The target was the DNA repair protein RecO from Verrucomicrobiota.

Target sequence: MEQSPAILIRLTKLSDTSLIVHWFTEDAGLIKTVARGARRPGSAFAGKLDLFFSAEVIWSPAKRGELHTLKEVAVTGWRTGLRKAYASTLLAGYCCRLLEQAVEPGHPEAALFDLLRRALDHIDGKGASERAMSHFERELARLFGVSNEYRAPDAALRDALGDLPAIRRELVERLSSSEDFGSSGATSGVNDV

Starting minibinder sequence: MTKKIPILIGPVISGGIVSKKLSKSDLDDIKEYLRVEEGLSDDVEVEQLPPEEFPDYPDHNPVLVSFSDDDDFDESSLEDLNIVN

Here is the predicted structure of the unmutated complex.
């Protein structure tokens, strides 16, 4: 049995009864688990498995391969504020997918875990913005040692990682529109005051 | 004997986006599940089927599972999987 603080970053509805759950963990890096029976009524996992939850997670390591067996989940943070806006869930998802692209499975990356935790807490409390996205990208680039004061963080990350997650384009479009609306308060209803 | 069974995998939920396309990593996860949890042989293969051929299941990812018939495979475990007939 292994145990770590973790963030739930991906769910696959494998069958009528089971999920595959990806966790970014503090102590074991990115892990993949099968949550057997998680979709059954009365499951011990009921209410404990959703995107962006923080939890203390216990799993049984696979003898071979990378698909472990999920044993216990104790939710420590639900991030309910994050789920109230699509732009927030989209930015949070981008952060998770970017880290998933950036790390090797099973390799501990405590600094990256802390970065993700802080980013999700920020989005949960303050919502999504272009500034929050750029800050995350810059901090990630810094942790990979590719940060440069004269280079945009997404360009630095592309040099290190290749293509960034495809959802980035939609995210930029939404955050630009949202900031234009938030900045003027009248983008969609211009100067009706 | 090689058996080929179309099944429906539910959506991948990631980042507020419900994906209707399975990545290579997703297919590998399903394959490992089938081998370890369902007892299929090491030669099990999983490939995504065209979603447009399954219009009655717009929220699912159809896959084709190919495996050897002489495995110790318990067909009752397939009842939890959404087999397409």
């Amino acid at each position: 049995m292994e145990q770590s603080p973790a963030i739930l970053i991906r769910l696959t509805k494998l069958s009528d009864t089971s999920l595959i759950v990806h966790w970014f963990t503090e102590d074991a890096g990115l892990i993949k688990t099968v949550a057997r029976g998680a979709r059954r009524p009365g499951s011990a996992f009921a209410g404990k498995l959703d995107l962006f939850f923080s939890a203390e997670v216990i799993w049984s390591p696979a003898k071979r391969g990378e698909l472990h067996t999920l044993k216990e989940v104790a939710v420590t943070g639900w991030r309910t504020g994050l789920r109230k806006a699509y732009a927030s869930t989209l930015l949070a998802g981008y952060c998770c997918r970017l880290l998933e692209q950036a790390v090797e499975p099973g390799h501990p990356e405590a600094a990256l875990f802390d970065l993700l935790r802080r980013a999700l807490d920020h989005i949960d409390g303050k919502g999504a913005s272009e500034r929050a996205m750029s800050h995350f990208e810059r901090e990630l680039a810094r942790l990979f040692g590719v940060s440069n004061e004269y280079r945009a963080p997404d360009a630095a990350l592309r040099d290190a990682l290749g293509d960034l997650p495809a959802i980035r384009r939609e995210l930029v479009e939404r955050l630009s529109s949202s900031e234009d609306f938030g900045s003027s308060g009248a983008t969609s209803g211009v100067n009706d005051v | 004997m090689t058996k080929k069974i179309p099944i429906l995998i539910g959506p991948v939920i990631s980042g507020g986006i419900v994906s209707k396309k399975l990545s290579k990593s997703d297919l590998d996860d399903i394959k490992e599940y089938l081998r370890v949890e369902e007892g299929l042989s090491d030669d099990v293969e999983v490939e995504q089927l065209p979603p447009e051929e399954f219009p009655d299941y717009p929220d699912h990812n159809p896959v084709l599972v190919s495996f050897s018939d002489d495995d110790d495979f318990d067909e009752s475990s397939l009842e939890d999987l959404n087999i397409v007939n």

All structures and outcomes described here were predicted by a structural model and, although plausible, have not been verified by experiment.

## Step 1: Positions 11, 15, 30 and 33

The first step changed binder proline 11 to aspartate, glycine 15 to tyrosine, isoleucine 30 to valine and tyrosine 33 to tryptophan, and predicted binding was reduced. Asp11 kept the backbone hydrogen bond to target Lys13 and added a salt bridge. Tyr15 reached target Ile167 and hydrogen-bonded to Arg97, which lost its bond to binder Ser14, while Trp33 exchanged target Val34 for Ser15. No single replacement could be blamed, and the starting design remained the current lead.

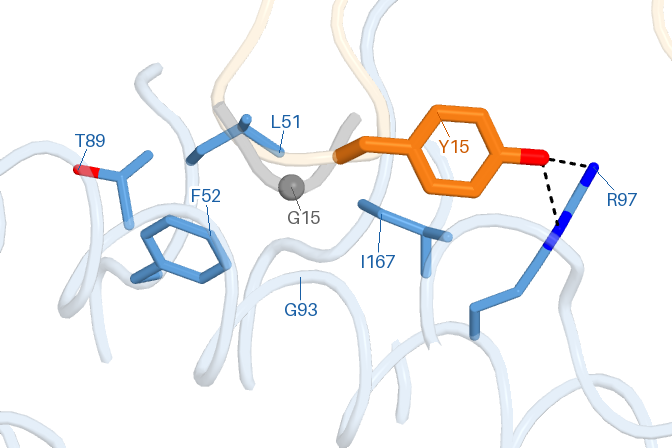
Glycine 15 to tyrosine near target Arg97 and Ile167, with the old residue in gray, the new side chain in orange and target residues in blue. Throughout, dashed lines are the polar contacts of just the one model drawn; the text goes by what most predictions agree on, which may be fewer bonds.

## Step 2: Positions 12, 16, 33 and 37

Changing valine 12 to asparagine, glycine 16 to leucine, tyrosine 33 to methionine and glutamate 37 to leucine made the binder far less likely to bind, by the model. The variant could not be placed reliably. Previously, Val12 had rested against target Arg10 and Thr12, Tyr33 had covered target Leu14 and Val34, and Glu37 had formed a salt bridge with target Arg36. Disturbing all these sites together may have been too costly.

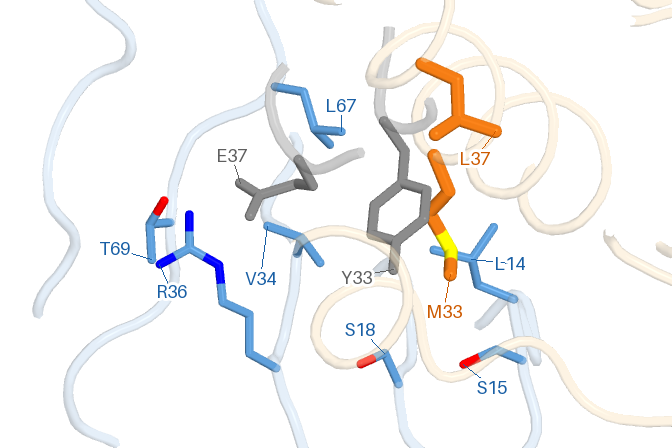
Tyrosine 33 to methionine and glutamate 37 to leucine, overlaid on the earlier pose beside target Leu14, Val34 and Arg36.

## Step 3: Position 15

With glycine 15 to phenylalanine alone, the binder was predicted to bind more weakly. This loop glycine had only grazed the target around Leu51 and Gly93, whereas the ring lay against Gly93, Arg97 and Ile167. Elsewhere, binder Glu32 gained a salt bridge and Asn82 lost a hydrogen bond. The added packing brought no net benefit, perhaps because the loop needed the small size or flexibility of glycine.

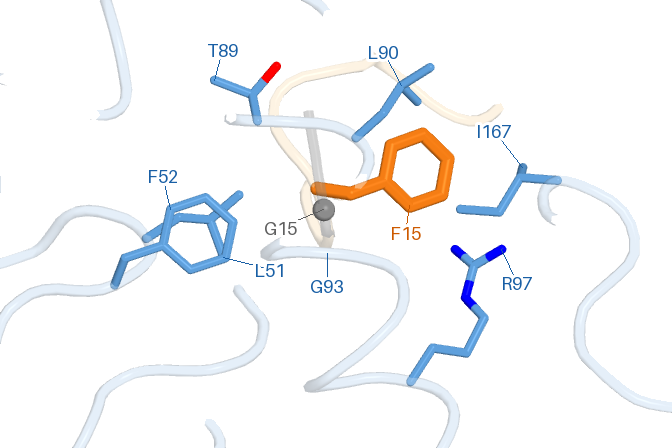
Glycine 15 to phenylalanine, with target Gly93, Arg97 and Ile167.

## Step 4: Position 30

A single replacement in the binder's first helix, isoleucine 30 to tryptophan, greatly reduced predicted binding. Ile30 had made only marginal contact with target Leu14 and Ile20, and the variant had no dependable bound position. The large indole may not have fitted between helix and target, or may have disturbed the binder's own fold.

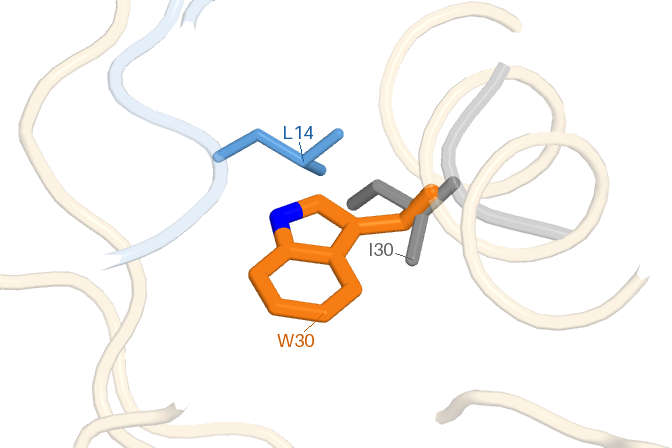
Isoleucine 30 to tryptophan, beside target Leu14.

## Step 5: Position 14

Changing binder serine 14 to glutamine improved predicted binding. In the loop after the first strand, serine had contacted target Arg10 and hydrogen-bonded to Arg97. Glutamine lay against both arginines and made a hydrogen bond with Arg97 involving the backbone. A longer, uncharged polar side chain plausibly suited these neighbors by offering more surface without repelling them. Binder Ile17 also gained contact with target Glu170, although Asn82 lost its bond to target Asp16. This variant became the current lead.

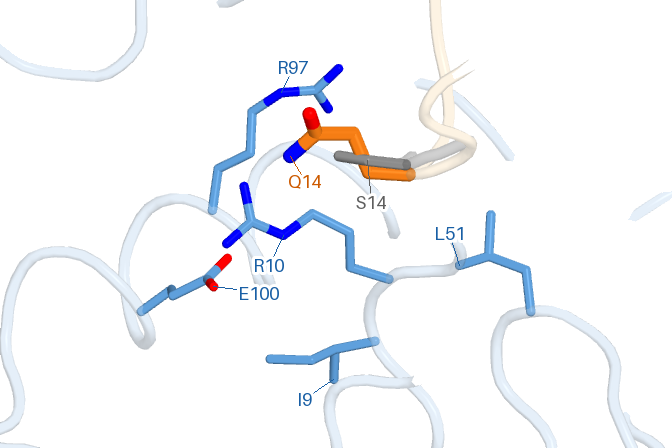
Serine 14 to glutamine, with target Arg10 and Arg97.

## Step 6: Positions 26, 32, 33 and 82

Together, aspartate 26 to glutamate, glutamate 32 to aspartate, tyrosine 33 to phenylalanine and asparagine 82 to isoleucine left the binder less likely to bind, by the model. Asp32 formed a salt bridge with target Lys32, Phe33 added contacts with target Ser15 and Ile20, and Ile82 remained peripheral. However, position 26 lost its salt bridge to target Arg10, and binder Gln14 lost its bond to target Arg97. These polar losses may have outweighed the gains.

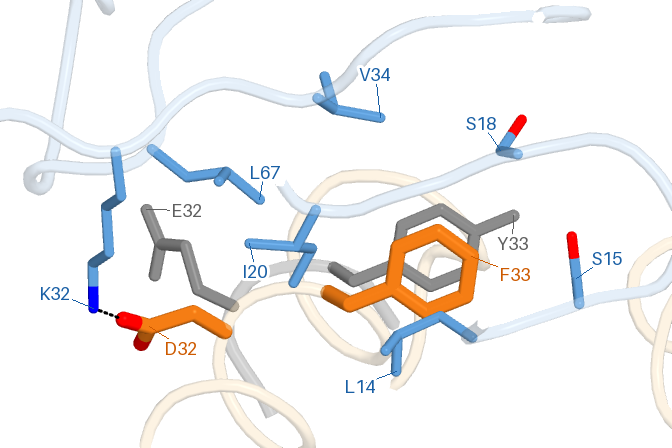
Tyrosine 33 to phenylalanine and glutamate 32 to aspartate, with target Leu14, Lys32, Val34 and Leu67.

## Step 7: Positions 18, 26, 29 and 36

This step combined valine 18 to glutamate, aspartate 26 to glutamate, aspartate 29 to alanine and valine 36 to aspartate, and the binder was predicted to bind more tightly. Ala29 gave up polar bonds to target His22 and Lys32 and settled against Ile20, Lys32 and Leu67, a largely nonpolar patch suited to a methyl group. Binder Ser25 took over hydrogen bonding to both polar partners.

Along the same helix, Glu26 kept the salt bridge to target Arg10 and reached Thr12 and His22, while Asp36 gained a salt bridge to target Arg64. Binder Glu18 made no lasting contact. The contributions could not be separated, and all four replacements entered the current lead.

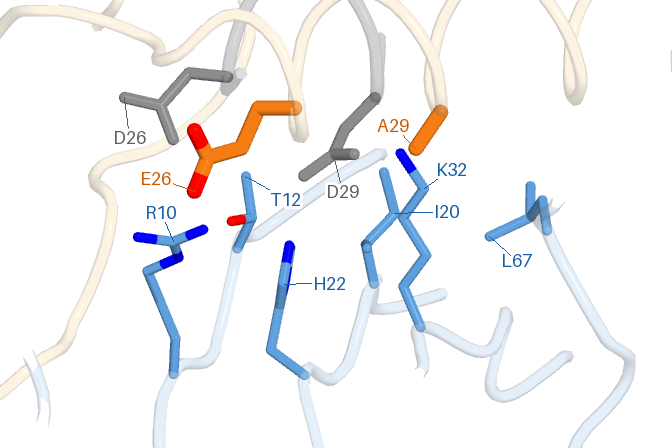
Aspartate 29 to alanine and aspartate 26 to glutamate, with target Arg10, Ile20, His22 and Lys32.

## Step 8: Positions 13, 14, 29 and 35

After the binder replacements isoleucine 13 to aspartate, glutamine 14 to phenylalanine, alanine 29 to tryptophan and arginine 35 to tyrosine, predicted binding was sharply reduced. No trustworthy complex emerged. Aspartate would have put a charge where isoleucine met target Leu51, and tryptophan may have overfilled the space occupied by alanine. Any benefit of removing binder Arg35 from beside the similarly charged target Arg64 could not be seen.

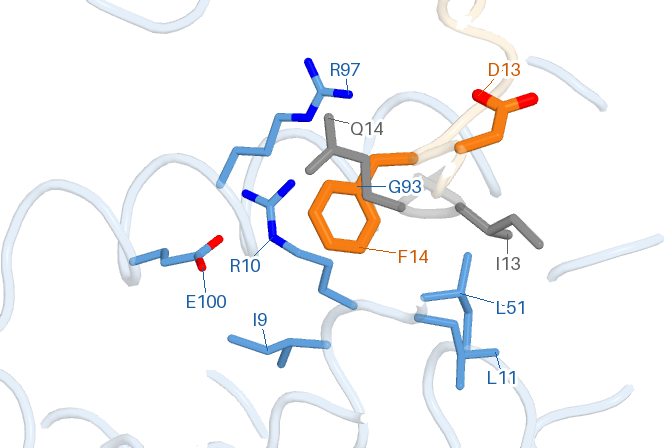
Glutamine 14 to phenylalanine and isoleucine 13 to aspartate, with target Arg10, Leu11, Leu51 and Arg97.

## Step 9: Positions 12, 15, 23 and 29

A binder carrying valine 12 to isoleucine, glycine 15 to leucine, serine 23 to tryptophan and alanine 29 to phenylalanine was predicted to bind much more weakly. Its placement was too uncertain to assign contacts. Every replacement added bulk, including at Gly15, whose backbone had bonded to target Arg97, and at the closely surrounded Ala29. Crowding was therefore a reasonable, though unproven, explanation.

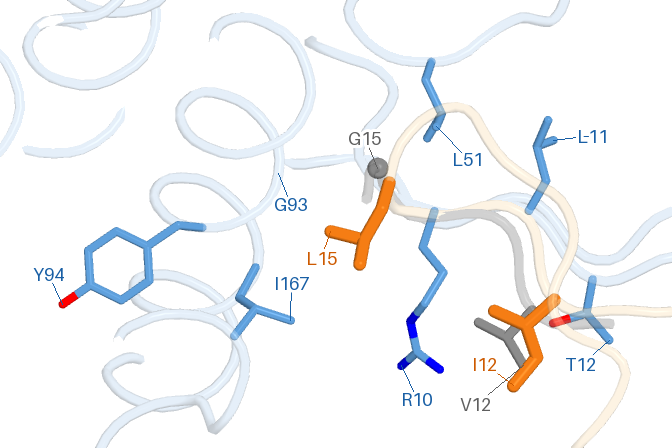
Glycine 15 to leucine and valine 12 to isoleucine, with target Arg10, Thr12, Leu51 and Gly93.

## Step 10: Positions 33, 71, 81 and 82

Changing tyrosine 33 to phenylalanine, aspartate 71 to glycine, leucine 81 to phenylalanine and asparagine 82 to threonine made the binder more likely to bind, by the model. Phe33 retained contact with target Leu14 and Val34, suggesting that this nonpolar patch did not need the hydroxyl. In a loop near the binder's C-terminus, Phe81 pressed against target Leu14 and Ser15, which leucine had only brushed, and the adjacent Asp80 gained hydrogen bonds to target Asp16 and Thr17.

Binder Gly71 and Thr82 made little or no contact. The new ring at position 81 may thus have seated the loop, although it was not tested alone. All four replacements were carried into the current lead.

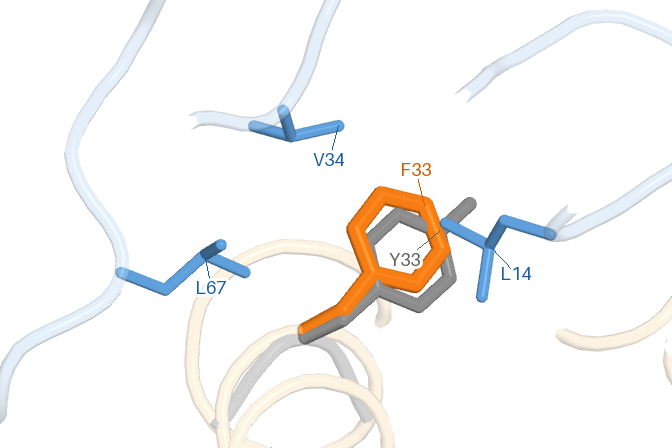
Tyrosine 33 to phenylalanine, with target Leu14, Val34 and Leu67.

## Step 11: Positions 12, 33, 37 and 81

The binder replacements valine 12 to asparagine, phenylalanine 33 to tryptophan, glutamate 37 to glutamine and phenylalanine 81 to glutamine greatly reduced predicted binding. The model found no reliable arrangement for the pair. Two nonpolar interface residues had become polar, the ring facing target Leu14 had grown, and the charge pairing with target Arg36 was gone. Step 2 had also altered positions 12, 33 and 37, but neither step isolated a cause.

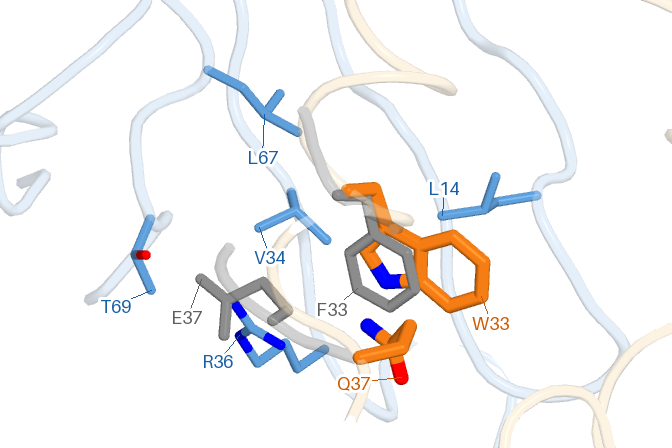
Phenylalanine 33 to tryptophan and glutamate 37 to glutamine, with target Leu14, Val34 and Arg36.

## Step 12: Position 16

With glycine 16 to isoleucine, the binder was predicted to bind more weakly. The loop glycine had skimmed target Tyr86, Thr89 and Leu90, whereas isoleucine engaged Phe52 and Thr89. In the preceding binder strand, Ile13 gained contacts, but Pro11 lost its backbone bond to target Lys13 and Val12 lost contact with target Arg10 and Thr12. Accommodating the branched side chain may have shifted the strand.

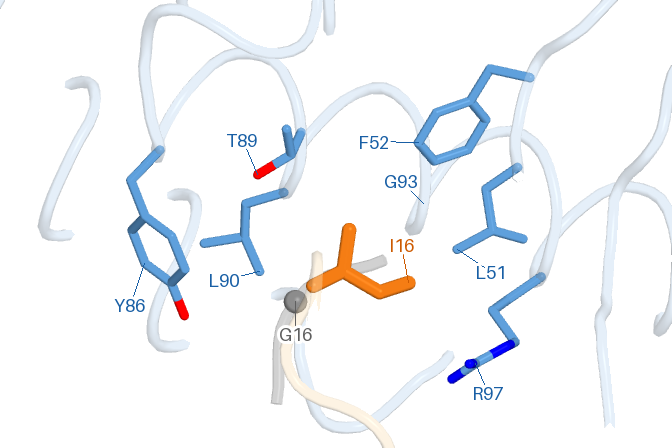
Glycine 16 to isoleucine, with target Phe52, Tyr86 and Thr89.

## Step 13: Positions 14, 29, 36 and 81

Glutamine 14 to alanine was combined with three reversions, alanine 29 to aspartate, aspartate 36 to valine and phenylalanine 81 to leucine, and the binder was far less likely to bind, by the model. Ala14 lost target Arg97, Val36 lost target Arg64, and Leu81 lost target Leu14. Asp29 recovered its bonds to target His22 and Lys32 while binder Ser25 relinquished its own. The result supported the collective value of the displaced residues without ranking them.

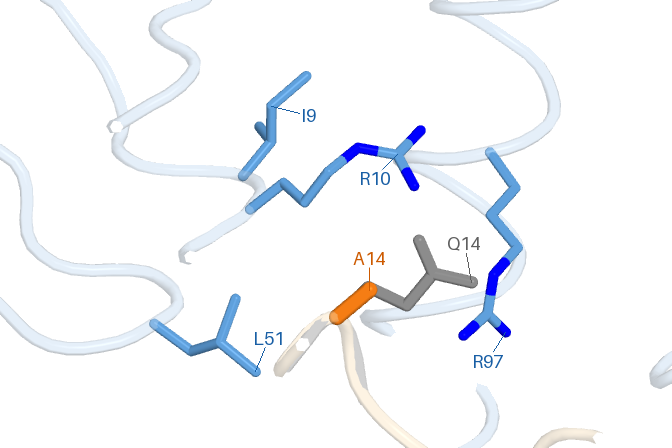
Glutamine 14 to alanine, with target Arg10 and Arg97.

## Step 14: Position 32

Changing binder glutamate 32 to tyrosine left predicted binding essentially unchanged. The helical glutamate had hydrogen-bonded to the backbone of target Glu66 and Leu67, whereas tyrosine lay along that loop from Gly65 to Leu67 without those bonds. Broader packing, with a new salt bridge from binder Glu38 to target Arg36, may have compensated. The current lead kept glutamate.

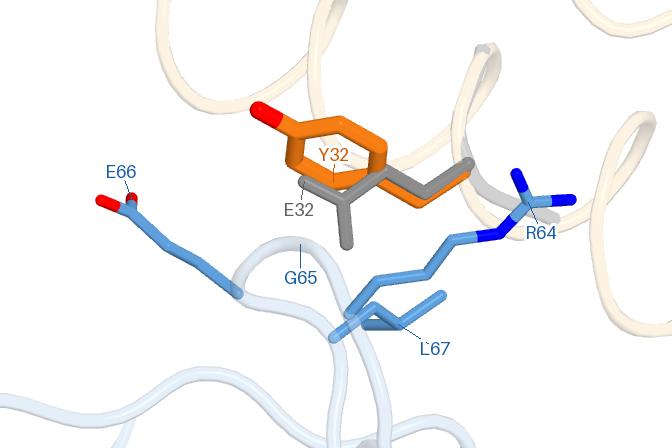
Glutamate 32 to tyrosine, with target Arg64 through Leu67.

## Step 15: Position 80

After aspartate 80 to histidine, the binder was about as likely to bind as before, by the model. Histidine lost the hydrogen bond to target Thr17 but still leaned against it and preserved the backbone pairing with Asp16. The main chain therefore seemed more important than the side chain at this loop position. The replacement was not adopted.

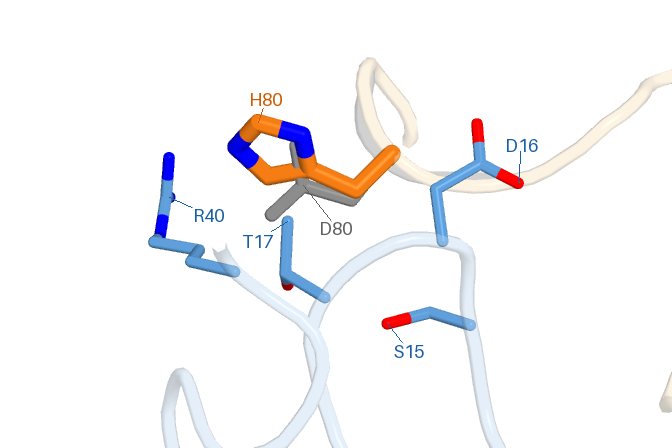
Aspartate 80 to histidine, with target Asp16, Thr17 and Arg40.

## Step 16: Position 13

The conservative replacement isoleucine 13 to leucine, in the binder's first strand, made no appreciable difference to predicted binding. Leucine maintained the backbone hydrogen bond to target Leu11 and added nonpolar contacts with Leu11 and Leu51. Either isomer apparently supported the strand pairing, and the current lead retained isoleucine.

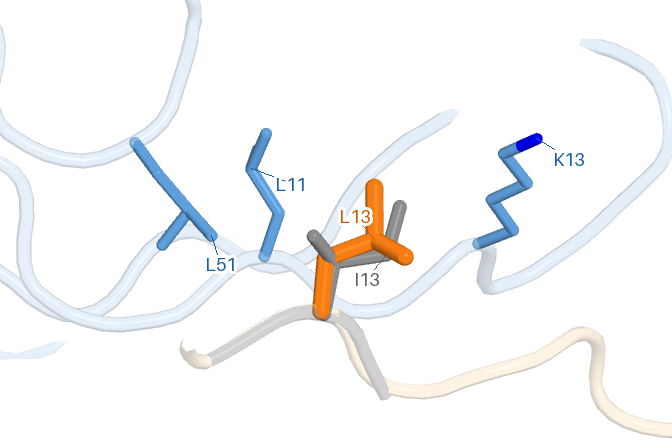
Isoleucine 13 to leucine, with target Leu11, Lys13 and Leu51.

## Step 17: Position 16

Changing binder glycine 16 to leucine reduced predicted binding. Leucine reached target Tyr86 and Thr89, but binder Gln14 and Gly15 both lost their backbone hydrogen bonds with target Arg97. As with isoleucine, local packing came at the expense of neighboring bonds, suggesting that glycine allowed a loop shape that larger residues disturbed.

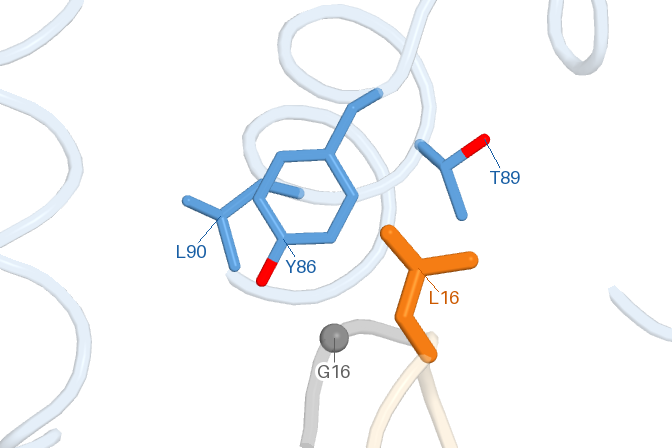
Glycine 16 to leucine, with target Tyr86, Thr89 and Leu90.

## The resulting design

The best design combined the replacements from steps 5, 7 and 10. It had a confidently modelled interface and was predicted to bind much more tightly than the starting design.

Final sequence: MTKKIPILIGPVIQGGIESKKLSKSELDAIKEFLRDEEGLSDDVEVEQLPPEEFPDYPDHNPVLVSFSDDGDFDESSLEDFTIVN

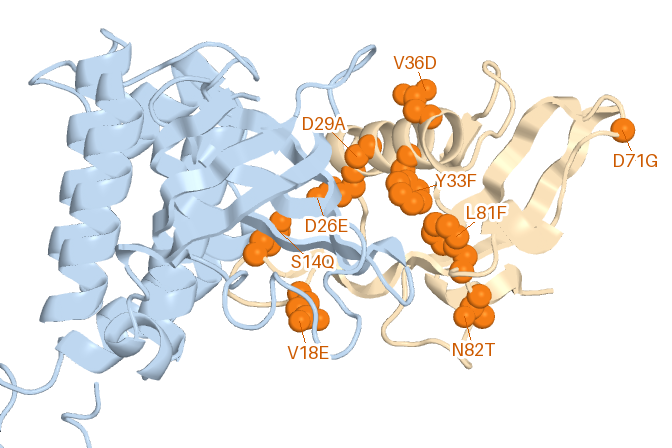
The final complex, with the target in pale blue, the binder in pale orange and side chains that differ from the start as orange spheres.

The predictions favored a binder whose residues 10 to 13 paired through their backbone with target Leu11 and Lys13, with nonpolar side chains at binder positions 12 and 13. In the following loop, they favored glutamine at 14, against target Arg10 and Arg97, and glycines at 15 and 16.

Along the binder's helix, the preferred combination placed acidic residues at 26, 36 and 37 opposite target Arg10, Arg64 and Arg36, respectively, with alanine at 29 and serine at 25 bonding to target His22 and Lys32. Phenylalanines at binder positions 33 and 81 covered target Leu14. These preferences came from grouped replacements or modelled contacts, so their individual weights remained uncertain. Positions 13, 32 and 80 tolerated leucine, tyrosine and histidine, respectively.

The predictions most clearly disfavored bulky residues at binder positions 15 and 16, even where they added contacts, and tryptophan at 30. Less directly, they argued against aromatic residues at 29, tryptophan at 33, polar residues at 12 or 13, and removal of the charge at 37.